# A minibinder on the surface of a cyclotransferase

The surface that this binder covers is a patchwork of loops, short helical stretches and strands, where tyrosines and leucines lie between an acidic patch and scattered arginines. It belongs to gamma-L-glutamyl-butirosin B gamma-glutamyl cyclotransferase from Streptomyces.

Target sequence: MTGSGLPFFVYGTLLPGRHNHDRFLRGRTSGERPAVLPGALLYEGPGYPYAIEGHGTVHGALVTAAPGSYAELLGILDDLEEYLGPDHPRNLYERVVRRAVPVNGPGSGEPVRAWVYFAAAAVTRSLRTGGTPVPGGNWLTRPPPPAPRTP

The binder, 68 residues long, meets it with its second and third helices and the loop between them.

Starting design: MDPEIRRYLEEVKREHPEVARRLMAHVRHFYKKFPEPTPEQLRALLRFLQRAAIVYIADEIERRRRAQ

Predicted structure:
């Protein structure tokens, strides 16, 4: 019961078809469903996005660990995102529970509690100050970013 | 690590060593996600670090001012 685990809402390079999905998720999941995360905004990172709280919707997927793989998957994702526990001052992300909504299949439209990696507080502040929002909150369909200015 | 990124981190470290540690965390995370980054990805990283550094340095200065 404890540790049976929640699915993970992923919204960037871990999405099916993206380059980190096979590196970290292949063989460890039993289900992957398109989903949305209300109450969130998506910002450009350095080639991968950050989600923050806000008045918007982020598009992604709910990923369920394969039977017997939940603890392993949780550890892999915490290590990938360098999550060191709640409110650790060196975190880039906080792992929190939110309600995500599957968009197809059985139970679509019904909110599901899921783990989400949101930008940690310091990162959120930098994104709100000078970050570039991802329009529509959808990493897969985002237009290419403008060419960076020469330093 | 890319030489331009390393030079920038060393520049920040000279006056803001805690900020440089935070920026290094972003660099490590980036390389976990892109072990063989393209030049365009590296330029995106540098710009991201520069924007983040502005906020992190401002926070450090304000904390130091309050501690006096």
């Amino acid at each position: 019961m404890t540790g049976s685990g929640l699915p993970f809402f992923v919204y960037g390079t871990l999405l099916p078809g993206r380059h980190n999905h096979d590196r970290f998720l292949r063989g460890r999941t039993s289900g992957e469903r398109p989903a949305v995360l209300p109450g969130a905004l998506l910002y450009e990172g350095p080639g991968y996005p950050y989600a923050i709280e806000g008045h918007g919707t982020v598009h992604g997927a709910l990923v369920t660990a394969a039977p017997g793989s939940y603890a392993e998957l949780l550890g892999i994702l915490d290590d990938l995102e360098e999550y060191l526990g709640p409110d650790h001052p060196r975190n880039l992300y906080e792992r929190v529970v939110r309600r995500a909504v599957p968009v197809n299949g059985p139970g679509s439209g019904e909110p599901v509690r899921a783990w989400v990696y949101f930008a940690a507080a310091a990162v959120t502040r930098s994104l709100r100050t000078g970050g570039t929002p991802v329009p529509g909150g959808n990493w897969l369909t985002r237009p290419p970013p403008p060419a960076p200015r020469t330093p | 690590m890319d030489p331009e990124i390393r030079r920038y981190l060393e520049e920040v470290k000279r006056e803001h060593p805690e900020v440089a540690r935070r920026l290094m965390a972003h660099v490590r995370h980036f390389y976990k996600k892109f072990p063989e980054p393209t030049p365009e990805q590296l330029r995106a990283l540098l710009r991201f670090l520069q924007r983040a550094a502005i906020v992190y340095i401002a926070d450090e200065i304000e904390r130091r001012r309050r501690a006096q």

Each step alters the running best, which is at first the starting design. All structures and shifts in binding are computed predictions, and none has been checked by measurement.

## The paired helices and their connecting loop

In step 1, changing Phe34 to Thr and Leu45 to Trp renders the binder less sticky toward the target, as modelled. Phe34, in the binder's loop, rests against the target's His19, Gly47 and Tyr48, whereas the smaller threonine only grazes Pro46 and Tyr48. On helix 3, tryptophan keeps leucine's contact with target Pro46. Either change could be responsible, and neither is kept.

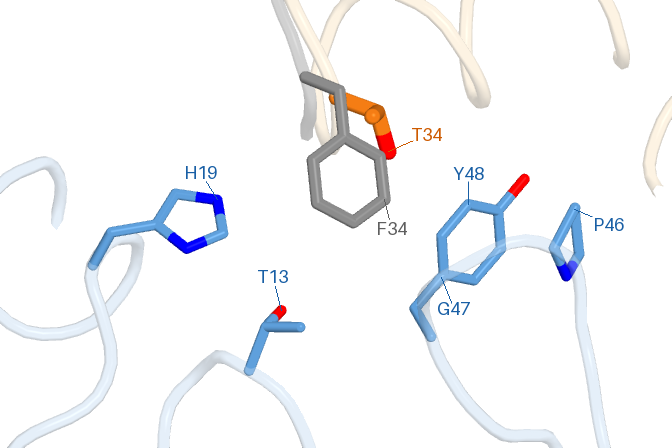
Phe34 to Thr, with the old side chain gray, the new one orange, and target residues, including His19, Gly47 and Tyr48, blue. Each close-up shows one of several predicted models, with close polar atoms joined by dashes; the text goes by what most predictions agree on, which may be fewer bonds.

Step 2 changes Lys32 to Arg and Phe48 to Gln, which here lowers predicted binding. Arginine, on helix 2, preserves the salt bridges to the target's Asp79 and Glu82 but loses lysine's snug fit against Leu80 and Glu82. Glutamine, on helix 3, gives up target Gly45 and adds a hydrogen bond to Tyr50. Poorer packing at either site may outweigh that bond.

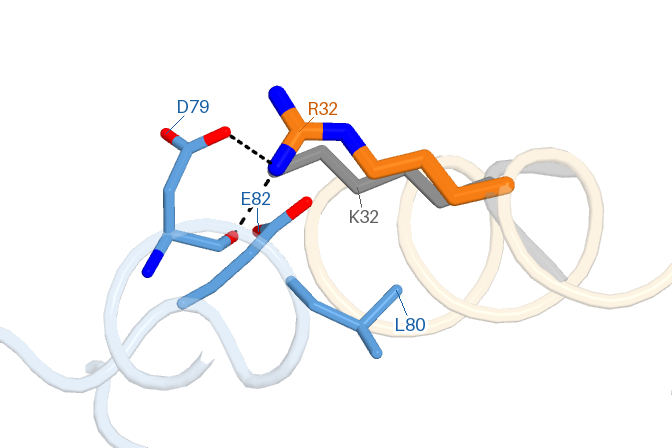
Lys32 to Arg beside the target's Asp79, Leu80 and Glu82.

With His26 to Ile and Tyr56 to Val, in step 3, the binder is predicted to hold the target less firmly. His26, on helix 2, hydrogen-bonds to the target's Tyr50 and lies against Leu92 and Val123; isoleucine retains only Leu92. On helix 3, valine loses tyrosine's contact with target Ala122 and just reaches Ser126.

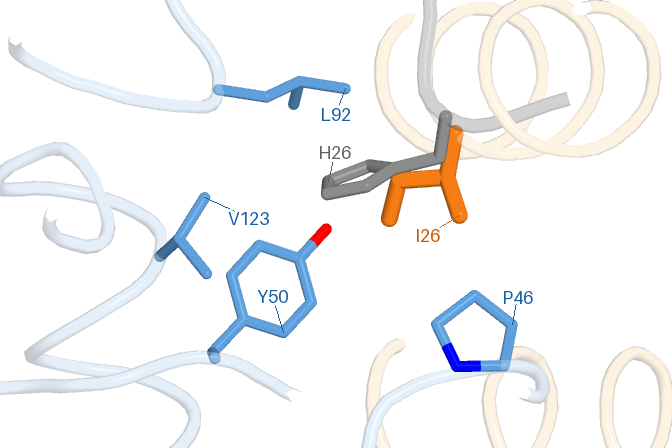
His26 to Ile among the target's Pro46, Tyr50, Leu92 and Val123.

Step 4 changes His26 to Ala alone, and the computed interaction suffers greatly. Alanine still touches the target's Leu92, but the bond to Tyr50 and the contact with Val123 disappear. Histidine probably suits this spot because its ring both fills space and supplies a polar partner.

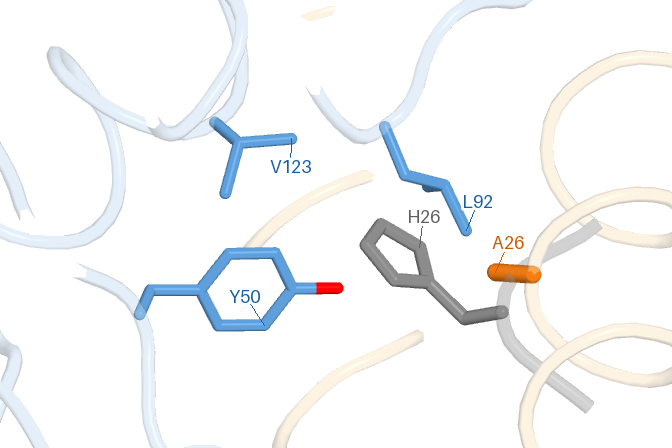
His26 to Ala with the target's Tyr50, Leu92 and Val123.

In step 5, Leu45 to Trp by itself is expected to make the binder less sticky. Both side chains meet the target's Pro46, and binder Arg51 gains contact with target Gly130, but binder His26 parts from the target's Tyr50 and Val123. The bulky indole may shift how the helices sit, as the same losses accompany it in step 1.

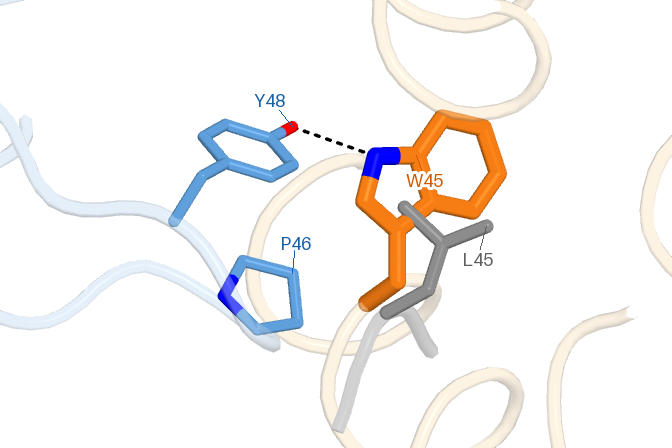
Leu45 to Trp near the target's Pro46 and Tyr48.

Step 6 pairs Glu4 to Thr with His26 to Arg, and here predicted binding falls sharply. Position 4, on helix 1, has no lasting contact in either form. Arginine keeps the target's Val123 and bonds to Ser126, but leaves Tyr50 and Leu92, making it the likelier cause. The starting design remains the running best.

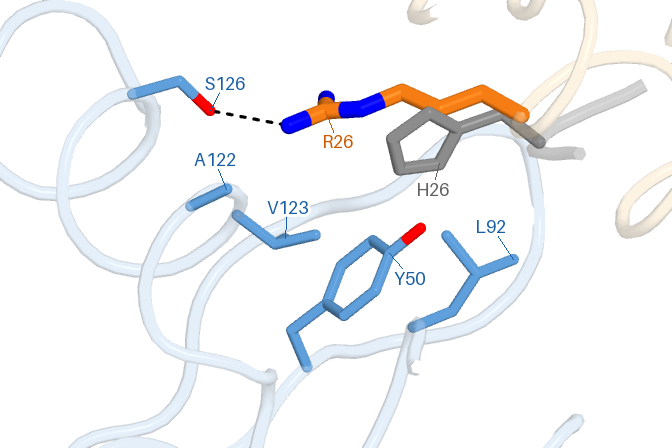
His26 to Arg among the target's Tyr50, Leu92, Val123 and Ser126.

## The end of helix 2 and the binder's loops

With Lys33 to Leu, in step 7, the modelled binder holds the target more firmly and becomes the running best. Leucine surrenders a salt bridge to the target's Glu81, stays against Tyr48 and Leu80, and adds a backbone hydrogen bond to Asn20 alongside that to His19. Binder Arg22 also reaches target Ala122. A nonpolar side chain plausibly fits between Tyr48 and Leu80 better than a charge that must shed water.

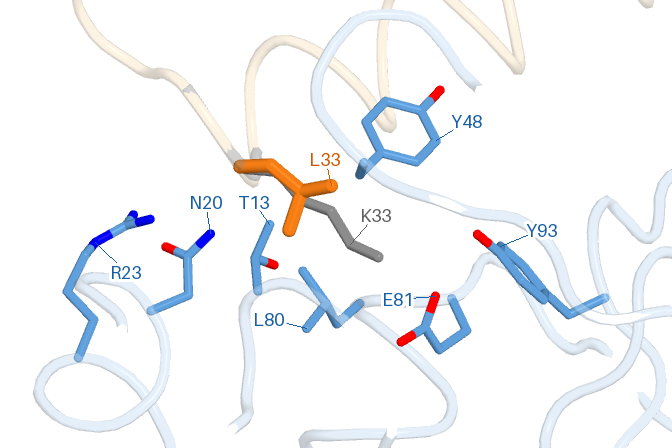
Lys33 to Leu with the target's Asn20, Tyr48, Leu80 and Glu81.

Step 8 changes Lys32 to Tyr, and the predicted interaction suffers badly. The ring lies against the target's Phe24 and Leu80, but lysine's salt bridge to Glu82 and hydrogen bond to the Asp79 backbone are gone. This acidic patch appears to favor a positive charge.

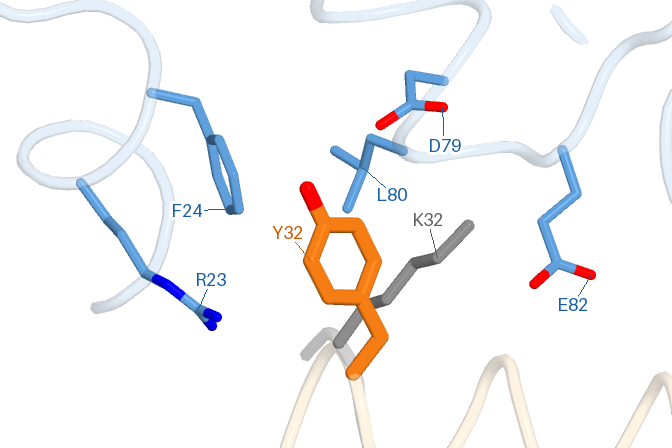
Lys32 to Tyr beside the target's Phe24, Asp79, Leu80 and Glu82.

In step 9, His16 to Phe renders the binder stickier in the prediction and joins Leu33 in the running best. Neither side chain at this loop position touches the target consistently, so the contacts do not explain the gain.

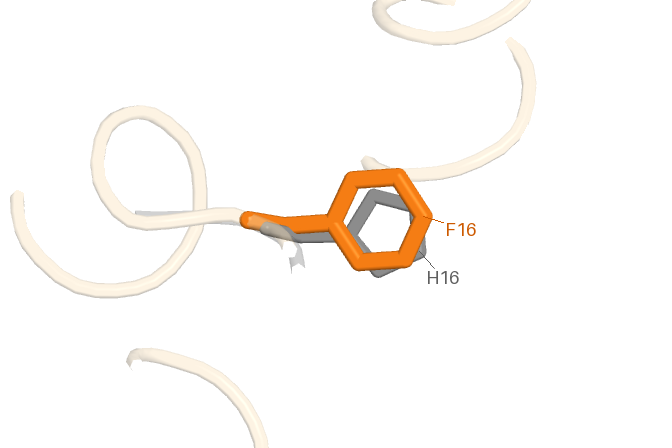
His16 to Phe, with no target residue near enough to draw.

Step 10 changes Phe34 to Pro, which here lowers computed binding. Proline keeps the target's His19 and trades Gly47 for Arg23. Nearby, binder Lys32 loses its salt bridge to target Asp79, and binder Leu33 parts from target Asn20 and Leu80. Proline's constrained backbone may unsettle the end of the helix.

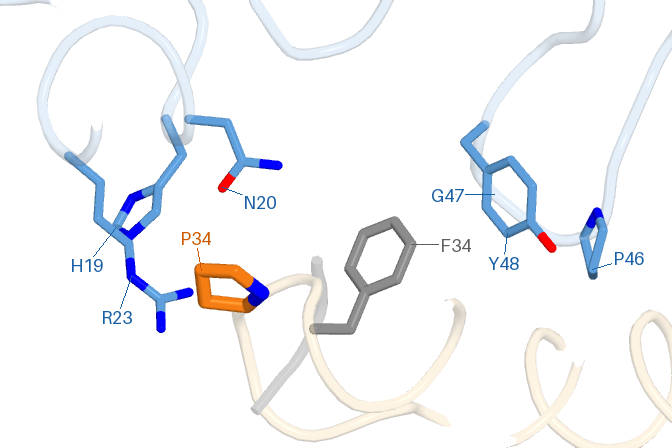
Phe34 to Pro near the target's His19, Arg23 and Gly47.

## Along the faces of helices 2 and 3

With Arg51 to Leu and Asp59 to His, in step 11, the binder is expected to hold the target less firmly. Arg51 only brushes the target's Gly130, and leucine finds no regular partner. Histidine touches target Arg125 without the salt bridge that Asp59 makes. The lost charge pair is the more plausible cause, though it is not tested alone.

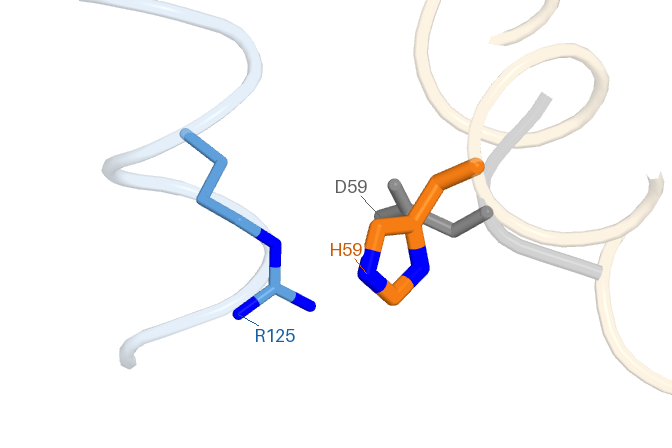
Asp59 to His beside the target's Arg125.

Step 12 combines His26 to Met with Leu33 to His, and the modelled interaction suffers greatly. Methionine retains the target's Val123 but loses Tyr50 and Leu92. The new histidine forms side-chain hydrogen bonds to target Thr13 and Asn20 while leaving Leu80. Both changes may contribute, and the first echoes the earlier losses at binder position 26.

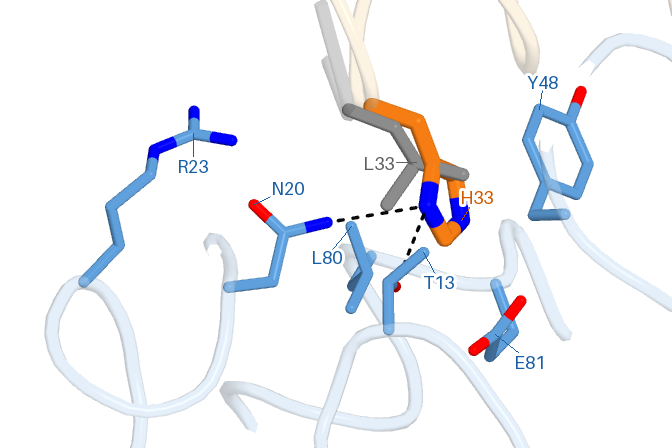
Leu33 to His among the target's Thr13, Asn20, Tyr48 and Leu80.

In step 13, Lys32 to Phe is predicted to leave the binder less sticky. Like tyrosine, phenylalanine meets the target's Phe24 and Leu80 and cannot pair with Asp79 or Glu82, again suggesting that charge matters. The contacts do not show why its penalty is milder than tyrosine's.

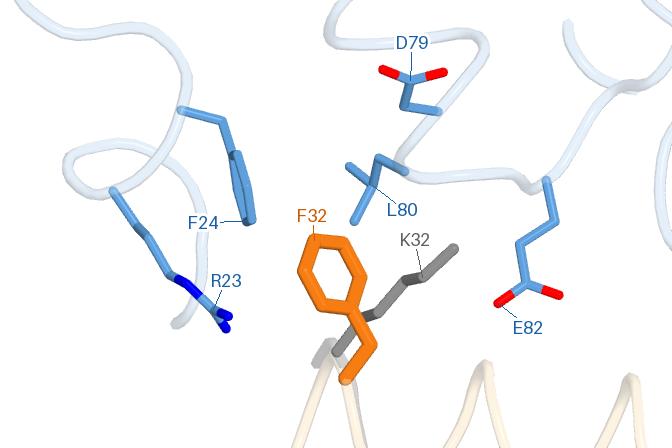
Lys32 to Phe with the target's Phe24, Asp79, Leu80 and Glu82.

Step 14 changes Leu33 to Ile, which here keeps predicted binding about steady. Isoleucine stays against the target's Tyr48, loses Leu80, and swaps a backbone bond to Asn20 for one to Arg23. Aliphatic character seems to matter more than exact shape. The running best keeps leucine.

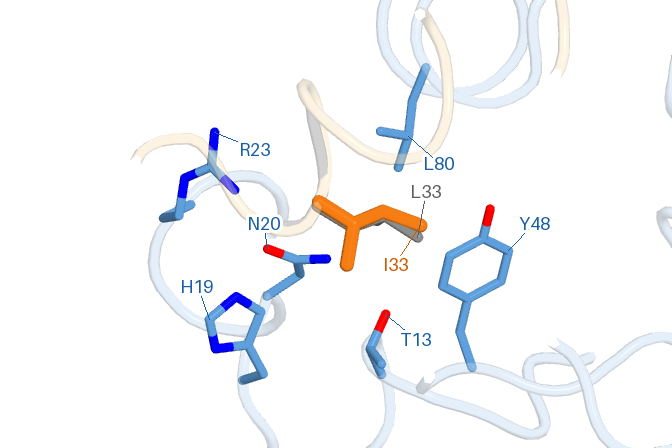
Leu33 to Ile near the target's Asn20, Arg23, Tyr48 and Leu80.

With Arg22 to Met, in step 15, the modelled binder holds the target about as firmly. Arginine bonds to the backbone of the target's Pro89 and touches Ala122, while methionine settles against Leu92. The exchange appears roughly even, and arginine stays.

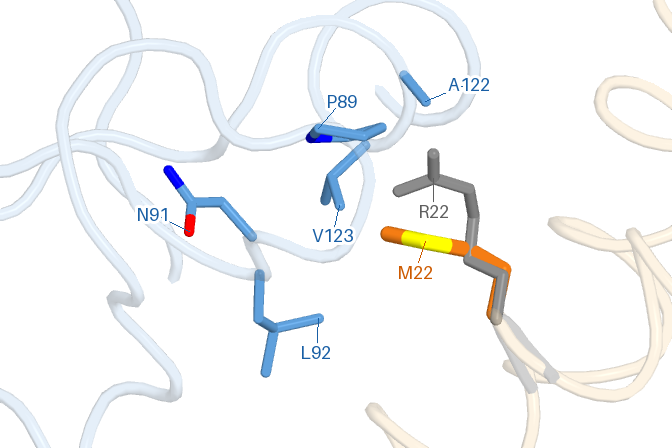
Arg22 to Met among the target's Pro89, Leu92 and Ala122.

Step 16 changes Arg51 to Gln, and the computed interaction is essentially unaffected. Glutamine turns a glancing contact with the target's Gly130 into close packing and a hydrogen bond to its backbone. That bond may merely replace one to water, and the change is not carried forward.

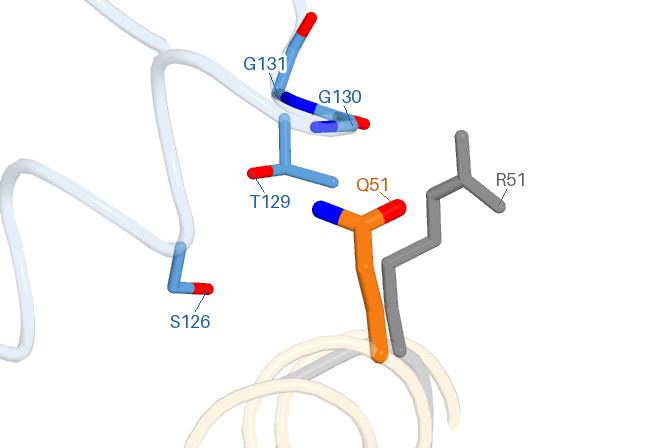
Arg51 to Gln beside the target's Ser126, Thr129, Gly130 and Gly131.

In step 17, Phe30 to Tyr and Ala52 to Val together render the binder stickier, as predicted, and both enter the running best. Tyrosine keeps phenylalanine's contact with the target's Pro46, bonds to that residue's backbone and lies against Tyr48. Valine fits against target Val123 and Ser126, where alanine scarcely reaches the serine. The added hydroxyl, the fuller packing or both could account for the gain.

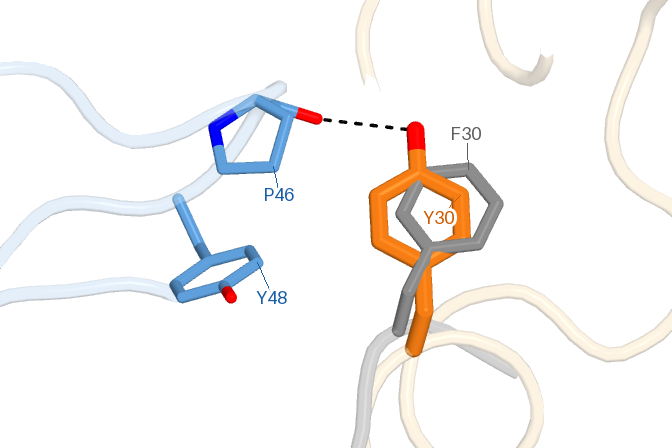
Phe30 to Tyr with the target's Pro46 and Tyr48.

Step 18 changes His29 to Tyr and Pro35 to Glu, and here predicted binding stays about level. Tyrosine keeps histidine's contacts with the target's Tyr48, Glu81, Leu92 and Tyr93, adding Leu80 and a hydrogen bond to Tyr93. Glutamate forms a salt bridge with target Arg23, which proline only touches. Binder Lys32, however, loses its bridge to target Asp79, perhaps offsetting these gains. Neither change is kept.

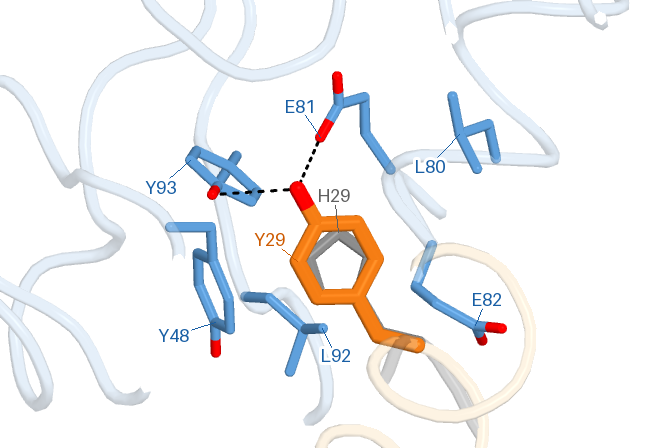
His29 to Tyr among the target's Tyr48, Leu80, Glu81, Leu92 and Tyr93.

## The whole interface

The best design overall carries His16 to Phe, Phe30 to Tyr, Lys33 to Leu and Ala52 to Val. It is predicted to bind far better than the start, and its interface is modelled with confidence.

Final design: MDPEIRRYLEEVKREFPEVARRLMAHVRHYYKLFPEPTPEQLRALLRFLQRVAIVYIADEIERRRRAQ

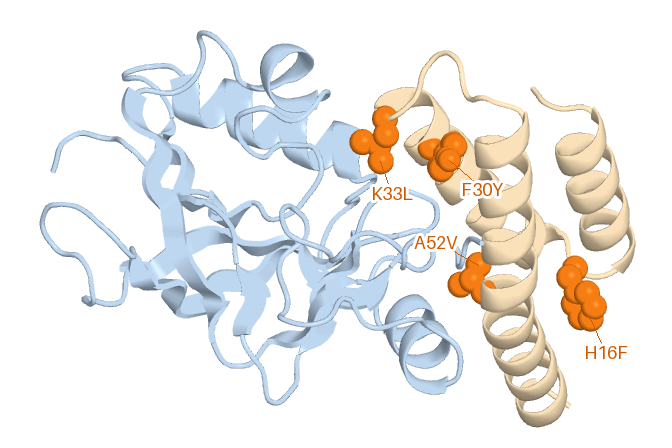
The final complex, with the target pale blue, the binder pale orange, and side chains that differ from the start as orange spheres.

On the binder's helix 2, the predictions favor histidine at 26, lysine at 32 facing the target's Asp79 and Glu82, and leucine or isoleucine at 33 against target Tyr48. The preference for His26 is clearer than its cause, since its bond to target Tyr50 is not evident in the final model. Binder position 29 appears to accept histidine or tyrosine, both rings that can hydrogen-bond.

The predictions also favor phenylalanine at binder positions 16 and 34, Tyr30 and Val52 as a pair, and, more tentatively, Phe48 and an acidic residue at 59 opposite target Arg125. Positions 22 and 51 allow some variation. They disfavor replacing the binder's His26, or placing an aromatic ring at 32, proline at 34 or tryptophan at 45.